The starting design was a 69-residue minibinder modelled against bacterial 6-carboxy-5,6,7,8-tetrahydropterin synthase, with one loop running along a target strand and its second and third helices resting on the neighbouring surface.

Starting design: RRFSREEILEVYDEFHREYRENPPERGDQEFYPPEGFSEREVVGFILFMIDYSRPGDRDSFDRFIRRFQ

Target: MPWLLKIVDSFGAAHFLRNYRGKCENLHGHNWRVELEVFGDKLDKTGLVLDFKLLKRILKEVLDRLDHRLINEIEPFDKINPSSENIARFIFEEVAGKLPEGVKVHSVTVWESDSACAKYFQE

The predicted pose of the binder on its target:
Amino acid sequence: MPWLLKIVDSFGAAHFLRNYRGKCENLHGHNWRVELEVFGDKLDKTGLVLDFKLLKRILKEVLDRLDHRLINEIEPFDKINPSSENIARFIFEEVAGKLPEGVKVHSVTVWESDSACAKYFQE
Amino acid sequence: RRFSREEILEVYDEFHREYRENPPERGDQEFYPPEGFSEREVVGFILFMIDYSRPGDRDSFDRFIRRFQ
Repeated sequence: MPWLLKIVDSFGAAHFLRNYRGKCENLHGHNWRVELEVFGDKLDKTGLVLDFKLLKRILKEVLDRLDHRLINEIEPFDKINPSSENIARFIFEEVAGKLPEGVKVHSVTVWESDSACAKYFQE
Repeated sequence: RRFSREEILEVYDEFHREYRENPPERGDQEFYPPEGFSEREVVGFILFMIDYSRPGDRDSFDRFIRRFQ
């Protein structure tokens, strides 16, 4: 049975949703809260699946590409809407490409407000 | 060109002065510009709200505003 590790971070950015009926169609901003869960089934010599400092650095590197930006101009969001759903998938796929062998992303959750989030996960 | 760096900074600085007495709620995660804001005020407002909650560095600030200059 694998271990599950969880970290939390955030980023703030501007976006708008193309072809949306409502205020989200106009330029606005969020401070997105991001929860990242990864899993592995092996411990290293020090009893860790992955060092939390390394995991936090990986997530920060990904979030820094979005932070203080208009997300709509950042690939692929120049072509797809930067919804919280698509942002969660983006973070998931980018982190997955940076993890060491034997550690996989379980899920990414992005909170667009205190009451609403999108989660992207893969089984 | 939409606005100069100085025009955006002016609006940004005005929000800092206004909120000195009544700061935004710390957990505020959505920032919809008030109706009637000019485009310049919209950009300055969003930047202020992001930066107040998550202070950026000079490069982050310049990256954000360049897309609206």

The binder's Gln29 and Phe31 paired backbone to backbone with target Asn31 and Gly29. Binder Ile46, Ile50, Phe64 and Phe68 covered a patch that included target Gly12, Ala13, Ala14, Leu27, His68 and Leu70. All structures and effects on binding described here were computed rather than measured. Each round edited the best design so far, called the reference.

In round 1, Tyr32Glu rendered the binder far less potent in the prediction. The loop tyrosine had rested against target Lys23, Cys24 and His28, whereas the variant could not be placed reliably. An acidic side chain may have been poorly tolerated here, but no contacts were available to show why.

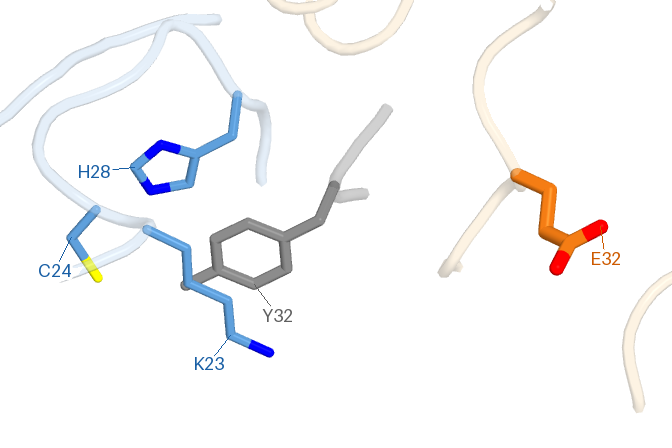
Tyr32Glu is overlaid on the earlier pose, with the old side chain gray, the new one orange, and target Lys23, Cys24 and His28 blue. Each close-up shows one of several predicted models, with close polar atoms joined by dashes; the text counts only contacts that most of the models share.

According to the model, Asp28Asn likely enhanced binding in round 2, and it entered the reference. Both side chains only grazed target Asn31, but binder Val42 gained contact with target Leu27, and binder Arg54 formed a salt bridge with target Asp9. Removing the loop's charge at this position may have helped indirectly.

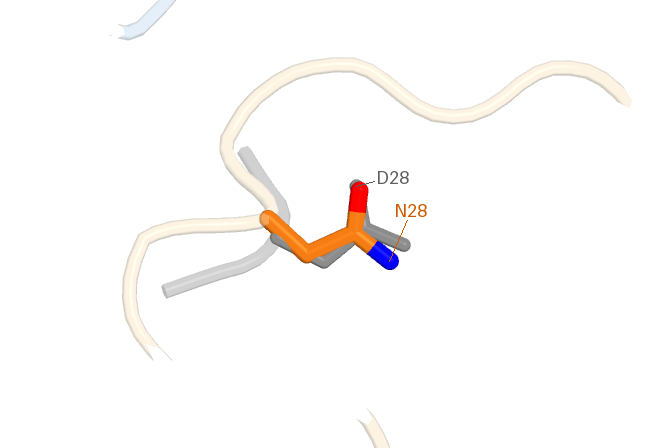
Asp28Asn is shown with no target residue near enough to be drawn.

Applied to this reference in round 3, Arg54Tyr disfavored predicted binding. The tyrosine gave up the salt bridge to target Asp9 and lay against Ser10, Phe11 and Asn31. Binder Val42 and Ile46 also lost contact with target Leu27 and Ala14, respectively, suggesting that accommodating the rigid ring disturbed the second helix.

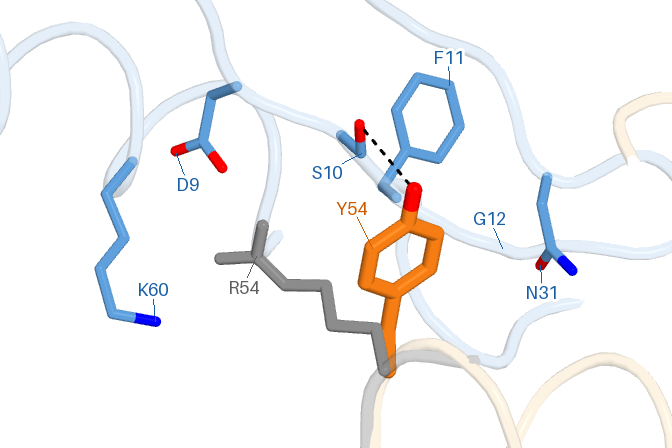
Arg54Tyr is shown with target Asp9, Ser10, Phe11 and Asn31.

In round 4, Ile50Val was expected to lower affinity. Valine, on the second helix, touched the same target residues as isoleucine: Gly12, Ala13 and His68. Glycine and alanine offer little bulk of their own, so a binder side chain shorter by one carbon probably filled the space above them less well.

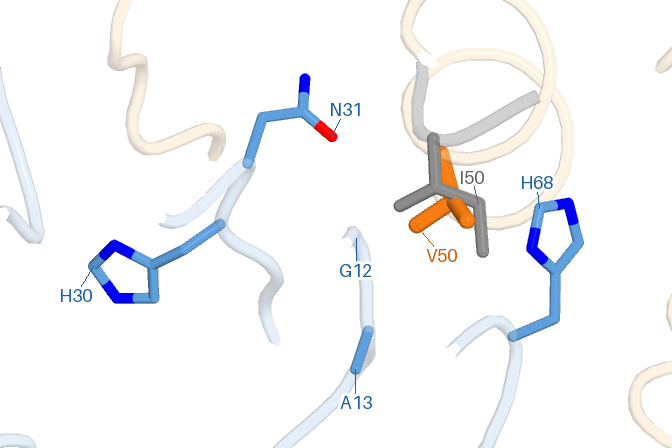
Ile50Val is shown with target Gly12, Ala13 and His68.

When assessed in round 5, the Arg67Asp variant was predicted to bind far more strongly than the reference. Arginine, on the third helix, had formed a salt bridge with target Glu73. Aspartate paired instead with target Arg69 and hydrogen-bonded to the backbone of Leu70, while a like-charge approach between binder Arg63 and target Arg69 disappeared. A short acid apparently suited this site better than another positive charge. The reference now carried Asp28Asn+Arg67Asp.

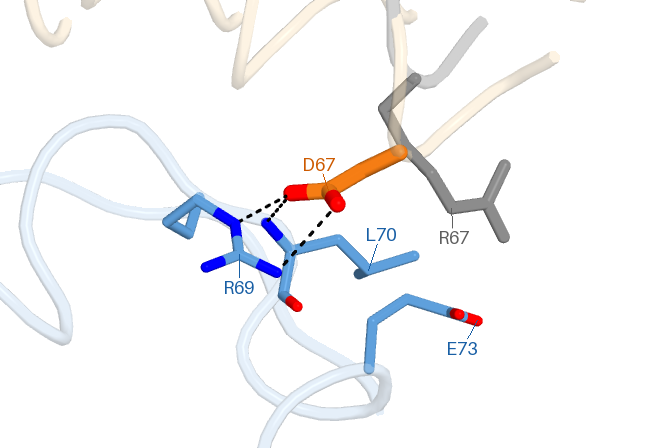
Arg67Asp is shown with target Arg69, Leu70 and Glu73.

Gln29Asn, in round 6, left the modelled binder about as potent as before and was not kept. The shorter amide lost the hydrogen bonds to the backbone of target Trp111 and Asp114, but the main-chain pairing with Asn31 survived. That pairing may have mattered more than the side chain's reach.

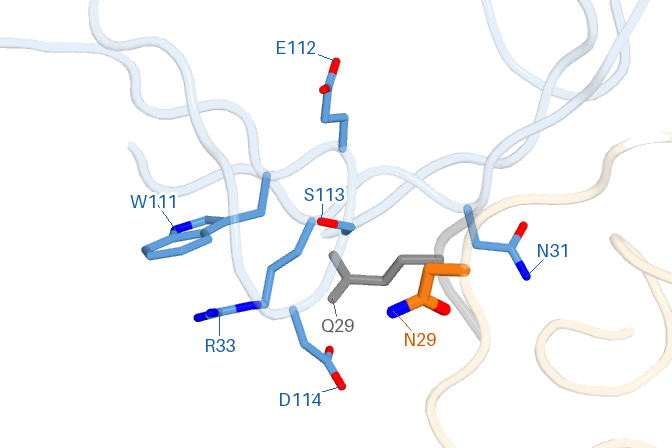
Gln29Asn is shown with target Asn31, Trp111, Ser113 and Asp114.

Judging by the model, Ile50Lys likely diminished binding greatly in round 7. Isoleucine had fitted against target Gly12, Ala13 and His68, but no dependable arrangement emerged with lysine. Burying a charge without a partner is costly, which plausibly explained the loss.

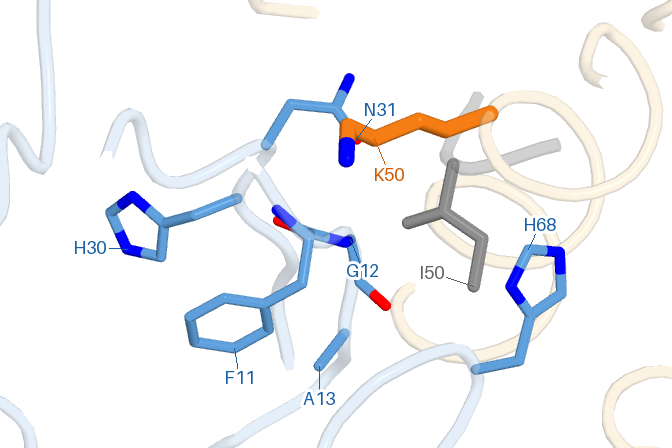
Ile50Lys is overlaid on the earlier pose beside target Gly12, Ala13 and His68.

Introduced into the reference in round 8, Asp67Ser disfavored computed binding. Serine hydrogen-bonded to target Glu73 but lost both the Arg69 salt bridge and the bond to the Leu70 backbone. Being small and polar was apparently not enough to replace aspartate.

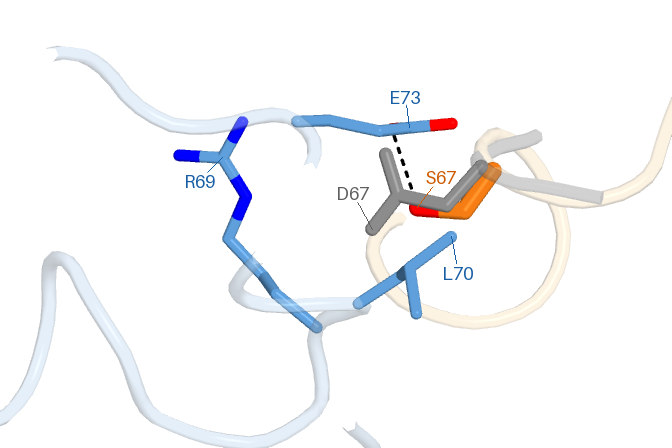
Asp67Ser is shown with target Arg69, Leu70 and Glu73.

In round 9, Tyr32Ser was expected to leave affinity essentially intact, and the reference stood. Serine lost contact with target Lys23 and only brushed His28, while binder Asn28 found new contacts with target Trp32, Arg33 and Ser113. The loop seemed able to adjust to losing the ring, which suggested that glutamate itself had been the problem in round 1.

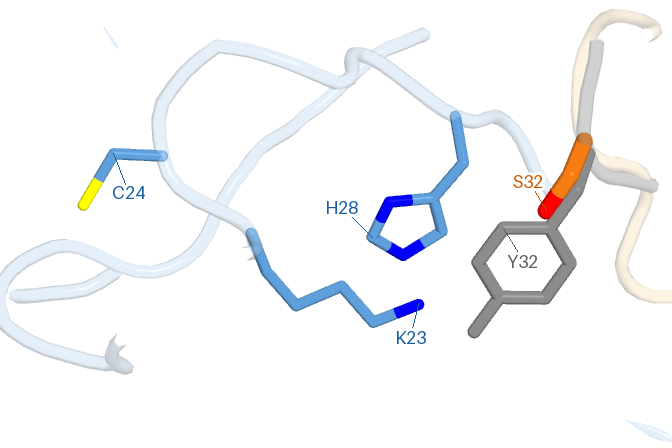
Tyr32Ser is shown with target Lys23, Cys24 and His28.

The Phe64Trp variant of round 10 bound about as strongly as the reference in the model and was not carried forward. Either ring on the third helix lay against target Ala14, His68 and Arg69. The site seemed to have room for a larger aromatic without rewarding it.

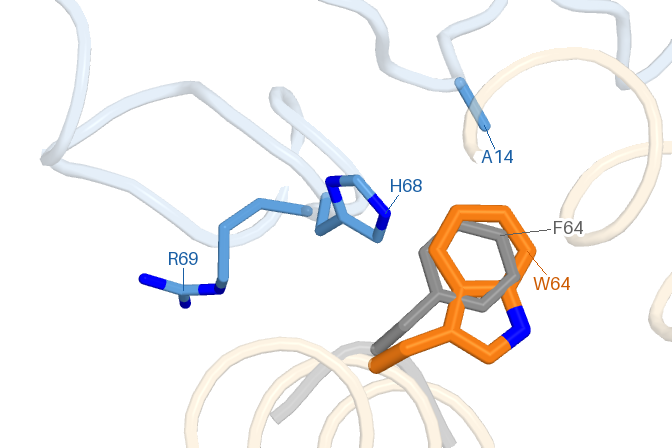
Phe64Trp is shown with target Ala14, His68 and Arg69.

In round 11, Ser60Asp made the binder neither clearly more nor less potent in the prediction, and it was set aside. Contact with target His68 persisted. The new acid sat near the target's own Asp67, and binder Arg54 lost its salt bridge to target Asp9, yet no net cost was apparent.

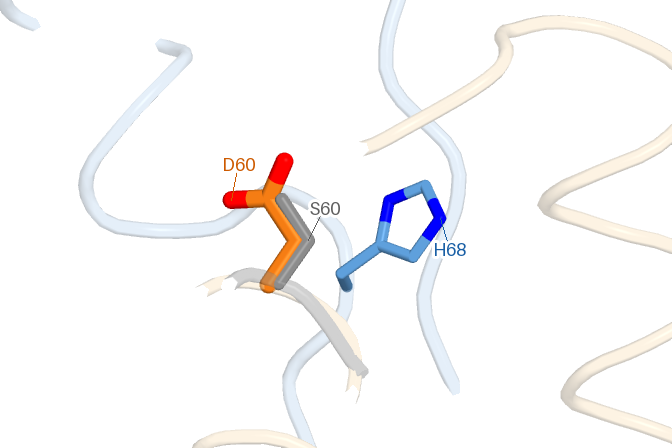
Ser60Asp is shown with target His68.

The model indicated that Asp67Glu likely diminished binding in round 12. Glutamate kept the salt bridge to target Arg69 but lost the hydrogen bond to the Leu70 backbone, and the charges of binder Arg63 and target Arg69 came close again. Together with the serine result, this suggested that both charge and length mattered.

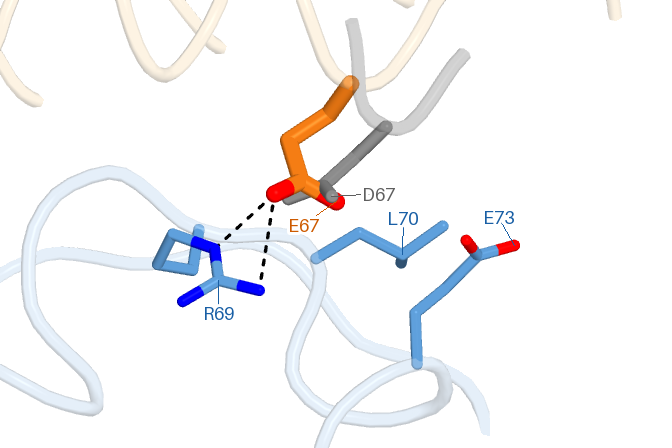
Asp67Glu is shown with target Arg69, Leu70 and Glu73.

Applied to the reference in round 13, Arg54Leu was computed to be roughly neutral for binding and was not adopted. Leucine traded salt bridges with target Asp9 and Asp67 for packing against Ser10, Phe11 and Asn31. The bridges therefore looked replaceable, and tyrosine's earlier penalty more likely reflected its size or shape.

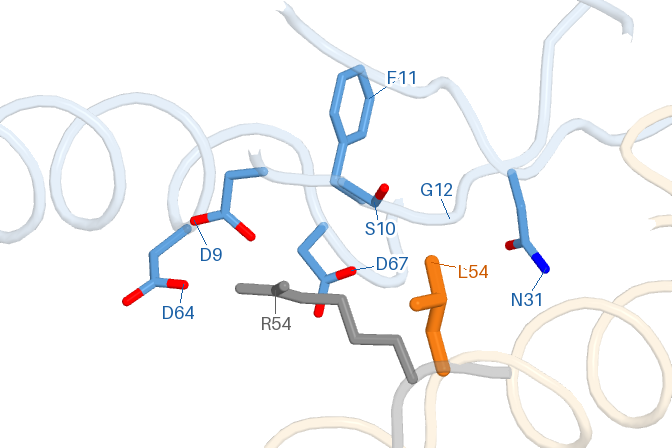
Arg54Leu is shown with target Asp9, Ser10, Phe11, Asn31 and Asp67.

In round 14, Ser60His was expected to preserve affinity, so the reference stayed unchanged. Histidine leaned on target His68 just as serine and aspartate had, suggesting that this third-helix position accepted varied polar side chains.

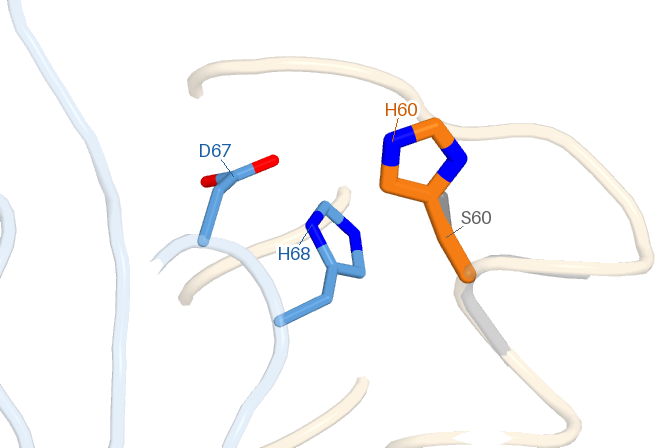
Ser60His is shown with target Asp67 and His68.

Assessed in round 15, the Ile50Thr variant was predicted to bind less strongly than the reference. Threonine still met target Gly12 and His68 but no longer reached Ala13. As with valine, a smaller side chain probably covered the patch less well, and the hydroxyl may have added a cost of burial.

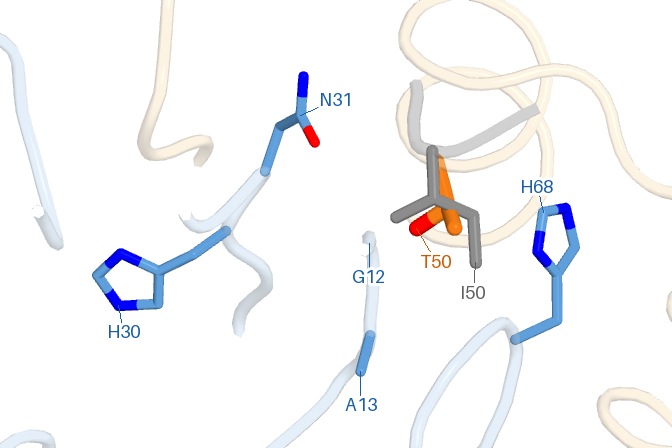
Ile50Thr is shown with target Gly12, Ala13 and His68.

Pro55Thr rendered the modelled binder far less potent in round 16. Proline had made only glancing contact with target His68, yet the variant had no trustworthy placement. The contacts did not explain this. Proline restricts the backbone and may have shaped the loop between the second and third helices.

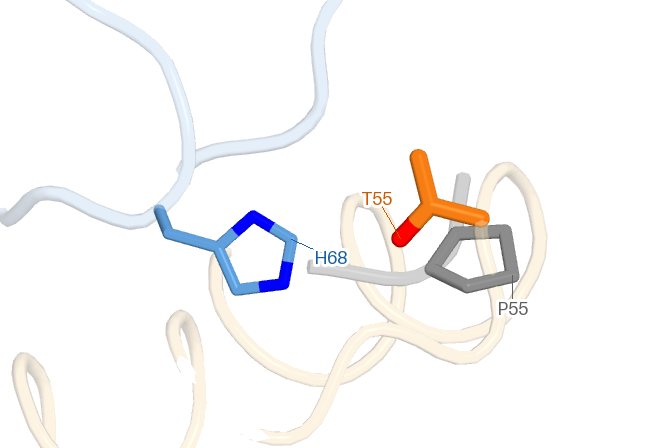
Pro55Thr is overlaid on the earlier pose beside target His68.

By the model's account, Ile46Trp likely weakened binding greatly in round 17. Tryptophan, on the second helix, still touched target Leu27 and His28 but lost Ala14, and binder Pro33 came away from target His28. The indole was probably too bulky for the space that isoleucine had occupied.

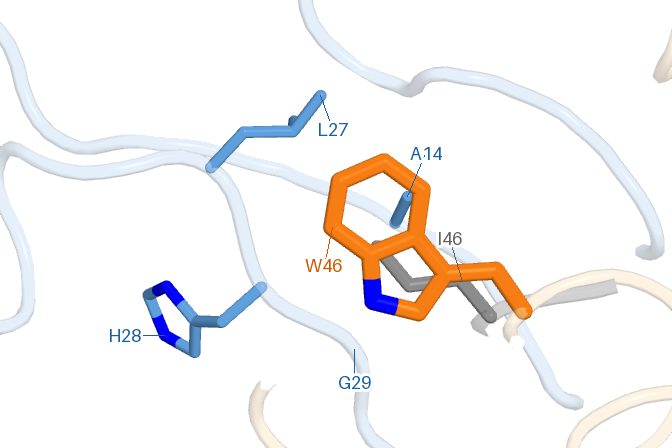
Ile46Trp is shown with target Ala14, Leu27, His28 and Gly29.

The best design overall was Asp28Asn+Arg67Asp. Its predicted binding was far better than that of the starting design, and its interface was modelled with confidence.

Final design: RRFSREEILEVYDEFHREYRENPPERGNQEFYPPEGFSEREVVGFILFMIDYSRPGDRDSFDRFIRDFQ

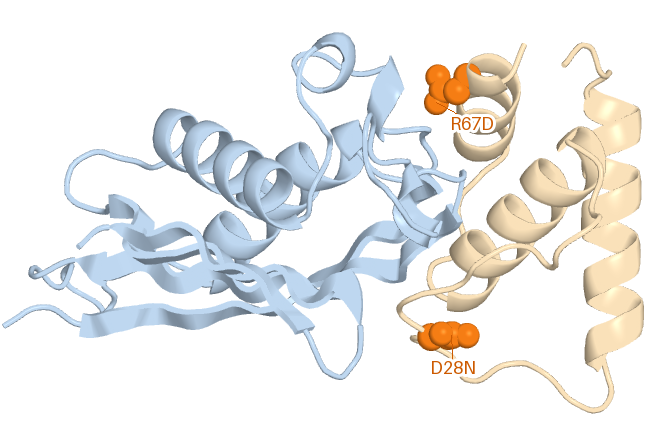
The whole final complex is shown with the target pale blue, the binder pale orange, and the side chains changed by Asp28Asn+Arg67Asp as orange spheres.

For this target, the predictions favored a binder whose loop residues 29 and 31 paired with the backbone of the target strand, and whose helices laid well-fitted hydrophobic side chains beside it. That meant isoleucine at binder positions 46 and 50 and an aromatic ring at 64, with Phe68, which was never varied, covering target Leu27 and Leu70. They favored aspartate at binder position 67, where it engaged both target Arg69 and the Leu70 backbone, along with asparagine over aspartate at 28 and proline at 55. Binder positions 29 and 60 tolerated the polar replacements tried, 32 accepted serine, and 54 accepted leucine. The predictions argued against extra bulk at 46, smaller or charged residues at 50, glutamate at 32, tyrosine at 54, threonine at 55, and a positive, neutral or longer side chain at 67.